User: The target is a toxin from Coriobacteriales: MVKVHDRVTKRHPELSVAGIRRAWDNRVAMALRETSEQDFYIAIGFDDRGRELEMVSVVEDDGTILIFHAMTPPSKKTLFELGIRGGSR

The starting nanobody, numbered sequentially, is: QVQLVESGGGLVQAGGSLRLSCAASGFTGSISLSAWYRQAPGKEREWVAAINGRDGGTRYADSVKGRFTISRDNAKNTVYLQMNSLKPEDTAVYYCNVWIKLPSNLVYDYWGQGTQVTVSA

Predicted starting complex, target first:
């Protein structure tokens, strides 16, 4: 199951839960970022308005995918880490 | 190239059981998440169950809790869905979705082509 944490749209009111879920479902890239406590998944996708989103999720012990960070546009670090090289960026 | 081979579907009477398999091959790295989805005619695809590759934690949609069990065999890179107490409402095409982590830590998800499950009254 995919969930969006309430704080994401509160911090970024220009983003919608539906748009973030669409961007997640249609990810163009994803990578694992291991930490000492848990694994984070960093991804790039496009929302319902065509905006490029960076997203970070965690896979909970029961397999739930919780998206706890989303923003637009993606940071340069995120684009480089995911190997996405748009000609304009 | 990554291949997912789904099997185990078919026709069964209500109350019966089926076991679906999804065997992944053609990759290096590990499976970080496996899931089953289903799609009935005229409906949107829905999530059914998932198993975490890190620790084997499982989660189920409310409609299948207590009847379906997801499991895995890491040596075979295969995920299973044991479906018991089947109902006509479980009739759908079942798809596996597998997240594969490469040694580079890039992650790609792959979809099987689907296997038909038909539960007759």
């Amino acid at each position: 199951m995919v969930k969006v944490h309430d704080r994401v749209t509160k911090r970024h009111p220009e983003l919608s839960v539906a748009g973030i879920r669409r961007a997640w479902d249609n990810r163009v890239a994803m990578a694992l970022r291991e930490t000492s406590e848990q694994d984070f998944y960093i991804a790039i996708g496009f929302d319902d308005r065509g905006r490029e989103l960076e997203m970070v999720s965690v896979v909970e012990d029961d397999g739930t995918i919780l998206i706890f960070h989303a923003m637009t546009p993606p940071s340069k670090k995120t684009l480089f880490e995911l190997g996405i090289r748009g000609g304009s960026r | 190239q990554v291949q997912l081979v789904e099997s185990g579907g078919g026709l069964v009477q209500a109350g019966g059981s089926l076991r679906l398999s999804c065997a992944a091959s053609g990759f290096t790295g590990s499976i970080s998440l496996s899931a089953w989805y289903r799609q009935a005619p005229g409906k949107e695809r829905e999530w059914v169950a998932a198993i975490n590759g890190r620790d084997g934690g499982t989660r189920y949609a409310d409609s299948v809790k207590g009847r379906f069990t997801i499991s895995r065999d890491n040596a075979k890179n295969t995920v299973y869905l044991q479906m018991n107490s089947l109902k006509p409402e479980d009739t759908a095409v079942y798809y596996c979705n597998v997240w594969i982590k490469l040694p580079s830590n890039l992650v790609y998800d792959y979809w099987g082509q689907g296997t038909q499950v038909t539960v007759s009254a």

Reply: All structures and outcomes here are computed predictions, with no binding measurements behind them.

User: Binder D55 sits near the like-charged target D61, and L106 rests on target L82. How do D55K and L106M change binding?

Reply: They boost predicted binding and give the working design. K55 forms a salt bridge with target D61, while M106 keeps the L82 contact. Turning repulsion into attraction probably helps, though neither substitution is tested alone.

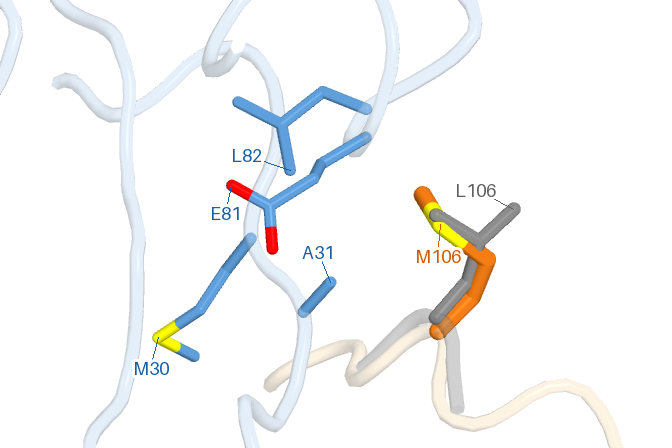
L106M beside target M30, A31 and L82, with the old side chain gray, the new orange and the target blue. Only one of the repeated predictions is pictured each time, with dashes for its possible hydrogen bonds; the text counts only contacts that most of the models share.

User: Binder N52 hydrogen-bonds to target E60's backbone, and N105 pairs backbones with target L32. How do N52D and N105R compare with the working design?

Reply: They probably underperform it and are dropped. R105 keeps its backbone bond, but D52 loses steady contact, perhaps repelled by the target's acidic E60–D62 stretch.

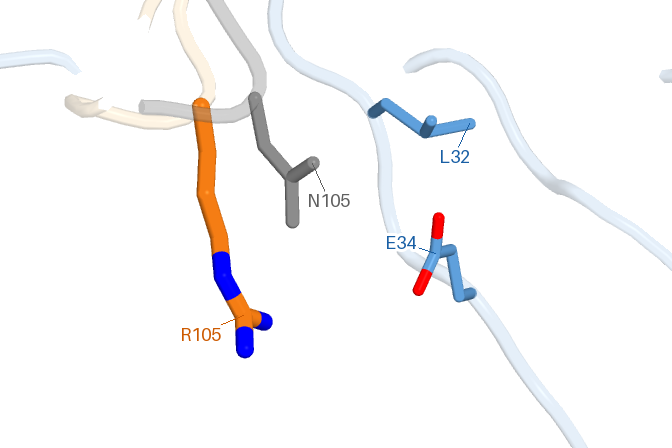
N105R near target L32 and E34.

User: Binder G57 pairs backbones with target D61, and R59 does so with target D62, adding a salt bridge. Would G57Y and R59H raise or lower binding?

Reply: Lower it sharply, by prediction, so neither stays. Both still touch this target loop, but those bonds disappear, which likely explains the drop.

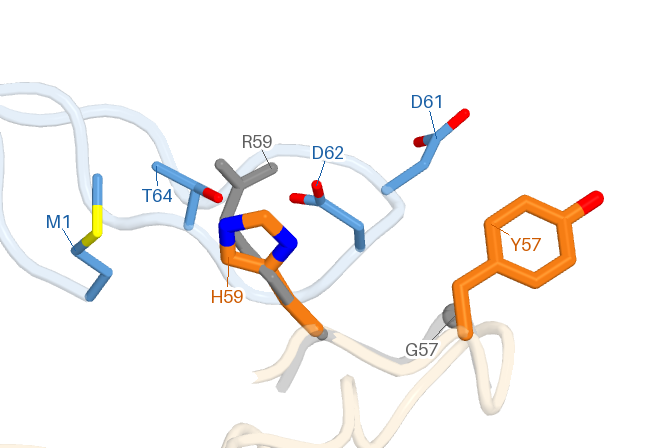
G57Y and R59H by target D61 and D62.

User: Binder N52 bonds to target E60, and D109 forms a salt bridge with target R27. Are N52M and D109L favourable?

Reply: No, they are predicted to be strongly unfavourable and are discarded. No reliable binding arrangement emerges, plausibly because hydrophobic side chains cannot replace either polar link.

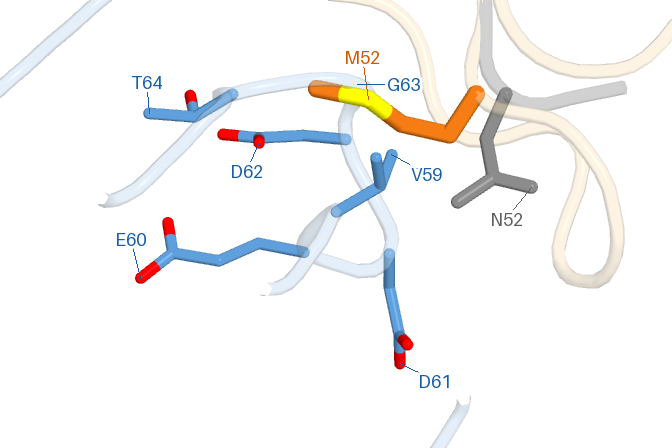
N52M overlaid on the earlier pose, near target E60 and D61.

User: Binder A50 grazes target D62 and G63, and G57 bonds to target D61. A50R with G57L: good idea or bad?

Reply: Bad; predicted binding drops steeply, and the working design stands. R50 reaches target V59 and E60's backbone, but the binder shifts and L57 has no stable contact. The added bulk may not fit.

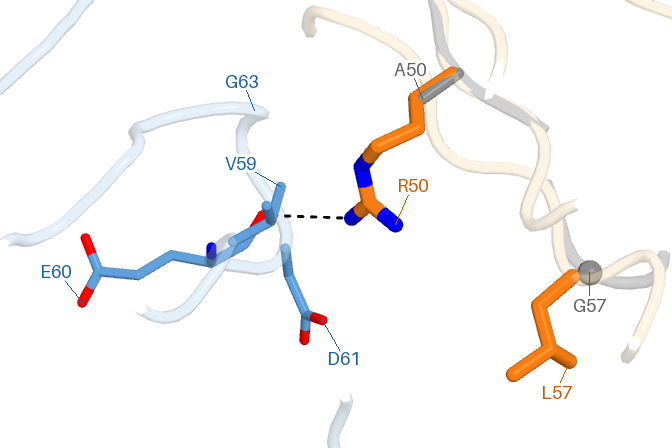
A50R and G57L near target V59, E60 and D61, with the old binder overlaid on the new pose.

User: Binder N52 and R59 hold target E60 and D62 respectively. What do N52W and R59L do to binding?

Reply: They severely erode modelled binding and are left out. The binder cannot be placed with confidence; tryptophan may be too large for asparagine's niche.

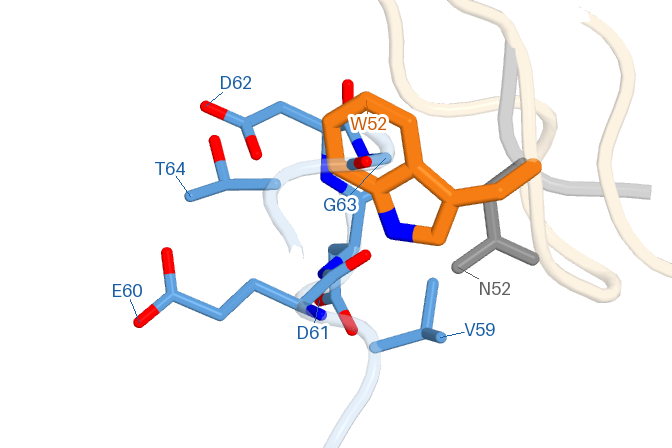
N52W superimposed on the earlier pose, beside target V59 through T64.

User: Binder S32 lies against target Y41, while S34 has no lasting target contact. How do S32A and S34A fare?

Reply: They probably outperform the working design, and both are carried forward. A32 only brushes target Y41 and A34 still lacks a partner, so the contacts do not explain the gain.

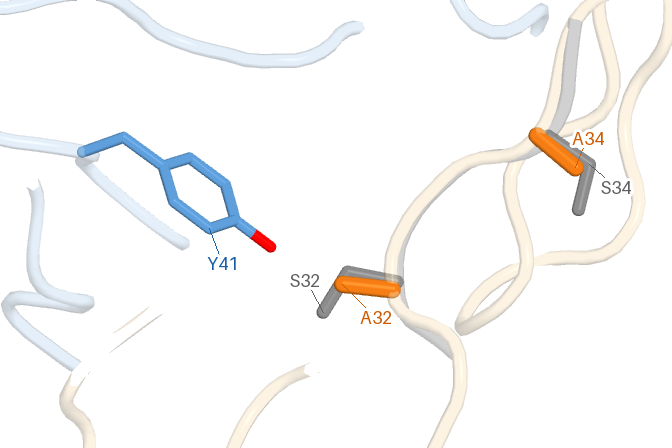
S32A and S34A with target Y41.

User: Binder K55 rests on target D61, and M106 lightly touches target M30, A31 and L82. Would K55N and M106R raise or lower binding?

Reply: A large fall is expected, so neither is kept. R106 bonds to target L82's backbone, but N55 disengages, and binder G57 and R59 lose their backbone bonds. The lysine may help secure that whole loop.

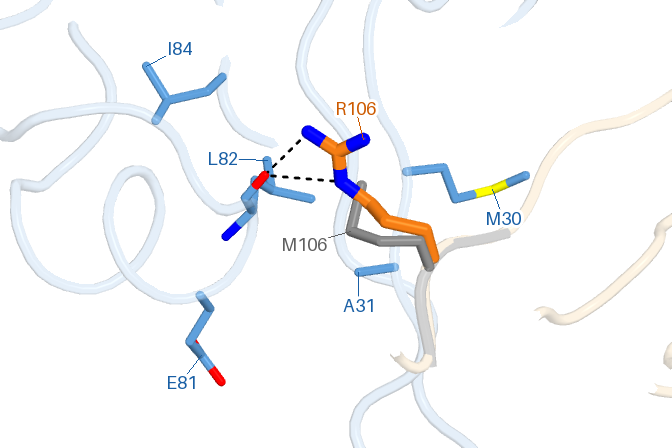
M106R among target M30, A31 and L82.

User: Binder G56 skims target D61, and D109 pairs with target R27. Are G56E and D109T favourable?

Reply: No, unfavourable in the prediction, and both are dropped. E56 finds no steady partner, and T109 replaces the salt bridge with a hydrogen bond. Losing that charge pair, or adding acid near an acidic loop, could be responsible.

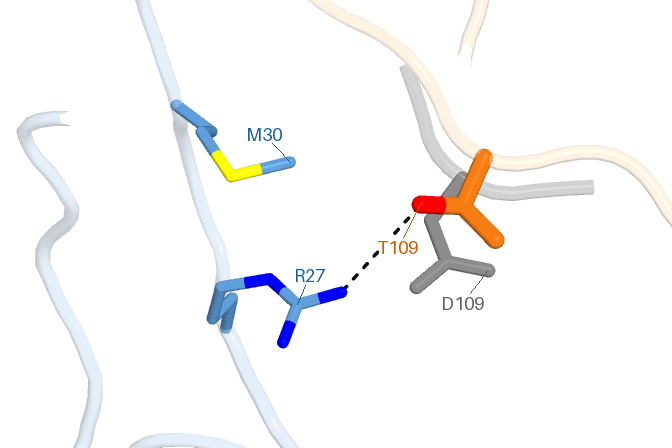
D109T beside target R27 and M30.

User: Binder L33 contacts target G63 and I65, and G57 bonds to target D61. Is L33V with G57S a good idea?

Reply: A bad one; computed binding falls heavily, so the working design remains. V33 touches target V59 instead, and although S57 bonds to target D61's backbone, binder N52 loses its packing there. Valine may be too short, or serine may distort the turn.

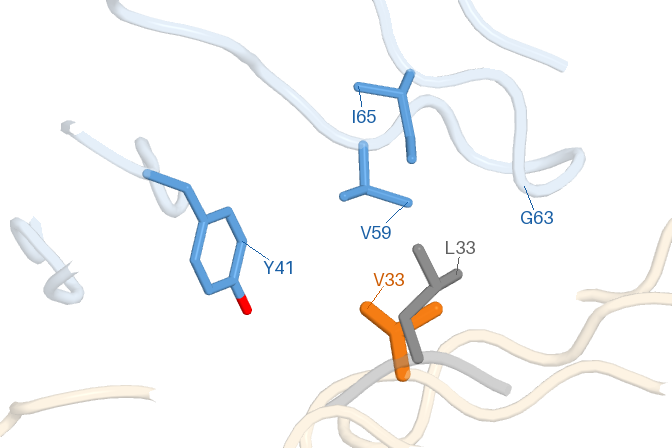
L33V with target V59, G63 and I65.

User: Beside that same G57 bond, binder T58 grazes target D62. How do G57L and T58I change binding?

Reply: They greatly weaken predicted binding and are set aside. L57 leans on target D61 without the backbone bond, I58 hardly reaches it, and binder N52 loses its hold. The turn may need glycine's flexibility.

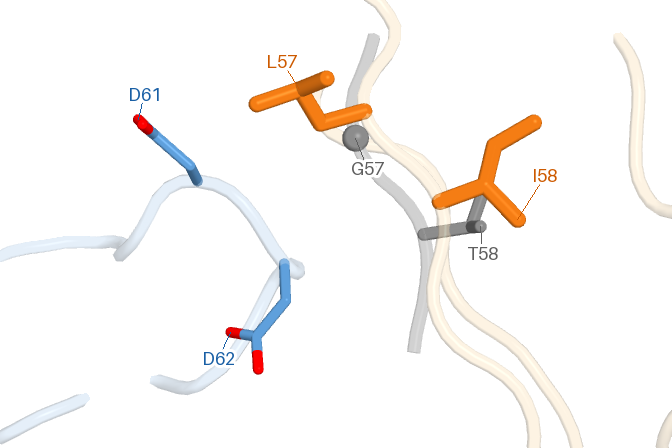
G57L and T58I near target D61 and D62.

User: Binder V107 pairs backbones with target M30 and nestles among A31, L32 and Y41. How does V107L fare alongside G57L, at the target D61 contact?

Reply: The pair probably falls far short of the working design and is rejected. No dependable complex emerges. Since G57L appears in other large losses, V107L's share is unclear.

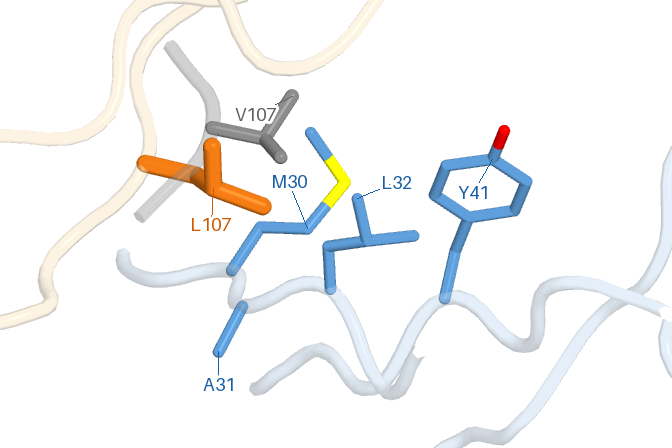
V107L among target M30, A31, L32 and Y41.

User: Binder N52 and V107 bond to the backbones of target E60 and M30. Would N52H and V107P raise or lower binding?

Reply: Lower it greatly, the prediction says, so both go. The binder's placement is uncertain. Proline lacks a backbone amide hydrogen and may disrupt strand pairing, while histidine may not reproduce asparagine's bond.

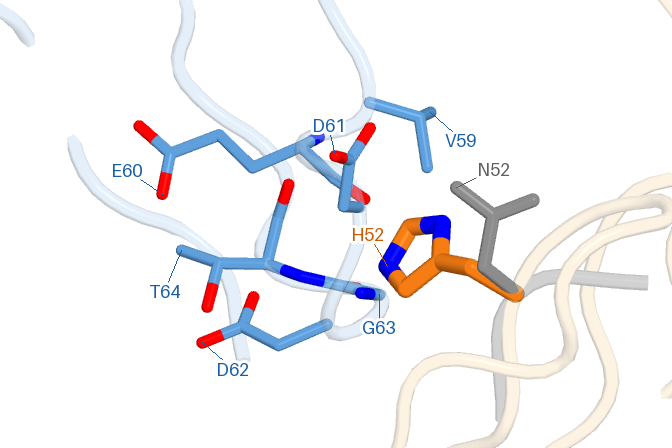
N52H laid onto the earlier pose, near target E60 and D61.

User: Binder L33 touches target G63 and I65; R59 has its backbone bond and salt bridge to target D62 but lies near the positive target K3. Are L33F and R59S favourable?

Reply: Yes, predicted favourable, and both join the working design. F33 keeps the same partners. S59 retains the backbone pairing and trades the salt bridge for another hydrogen bond to target D62's backbone. That bond, reduced repulsion or fuller aromatic packing could each contribute.

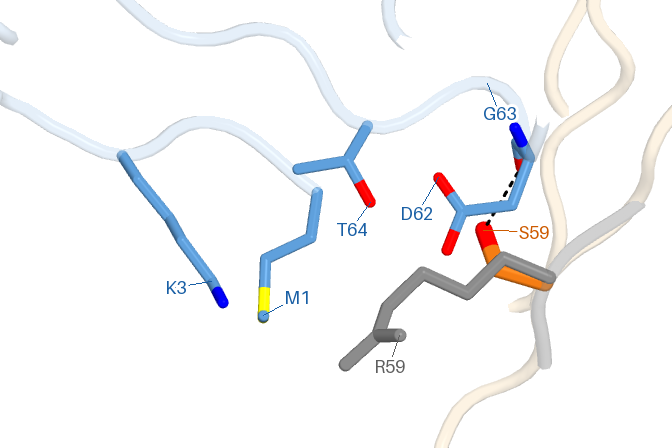
R59S beside target M1, K3 and D62.

User: Binder K101 lies on target L32, and D109 pairs with target R27. K101F with D109I: good idea or bad?

Reply: Bad; expected affinity plunges, and neither is retained. F101 still meets target L32 and I109 touches target M30, but the salt bridge vanishes and the binder shifts. That charge pair may help fix its orientation.

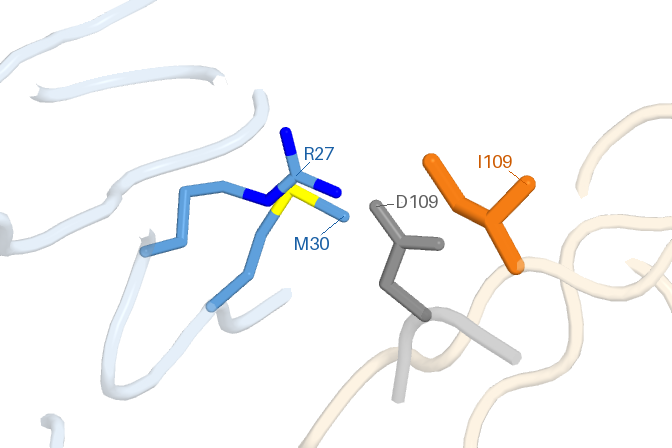
D109I near target R27 and M30.

User: Binder F33 sits against target G63 and I65, with D109 still bridging to target R27. How do F33Y and D109Y compare with the working design?

Reply: They probably underperform it and are not adopted. Y33 adds contact with target V59, while Y109 touches target R27 and M30 and bonds to R27's backbone. These additions may not repay the lost salt bridge.

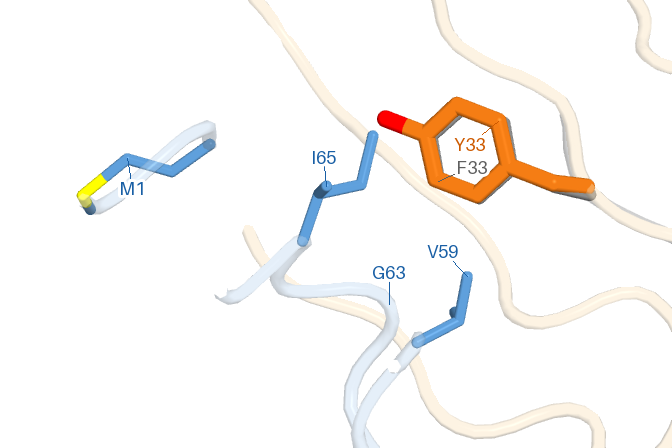
F33Y among target V59, G63 and I65.

User: Which design is best overall, and what does this target want?

Reply: The best carries S32A, L33F, S34A, D55K, R59S and L106M, and is predicted to bind far better than the start, with a confidently modelled interface: QVQLVESGGGLVQAGGSLRLSCAASGFTGSIAFAAWYRQAPGKEREWVAAINGRKGGTSYADSVKGRFTISRDNAKNTVYLQMNSLKPEDTAVYYCNVWIKLPSNMVYDYWGQGTQVTVSA

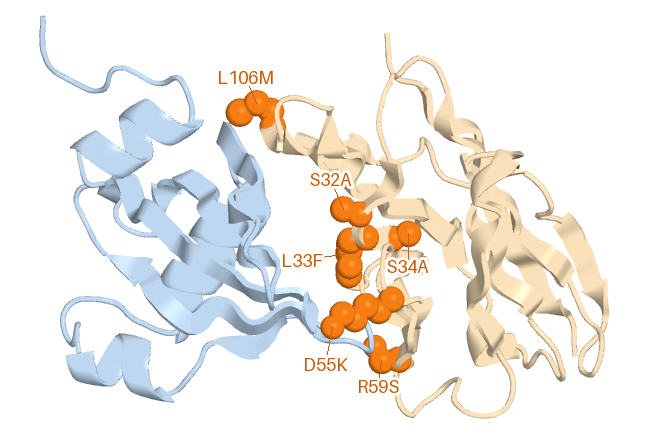
The final complex, with the target pale blue, the binder pale orange and substituted side chains as orange spheres.

The predictions favour a hydrophobic centre flanked by polar links. Binder W99, never varied, covers target W24, M30, Y41, V59 and I65, and binder F33 lies against target G63 and I65. In CDR3, N105 and V107 pair backbones with the target's M30–L32 strand, and an acidic residue at 109 suits target R27.

Facing the target's acidic E60–D62 stretch, they favour a CDR2 with asparagine at 52, lysine at 55, glycine at 57 and small side chains at 50 and 59. They disfavour adding acid there, replacing binder N52 or G57, and trading the D109 salt bridge for packing. Because substitutions come in pairs throughout, each single-position preference remains an inference.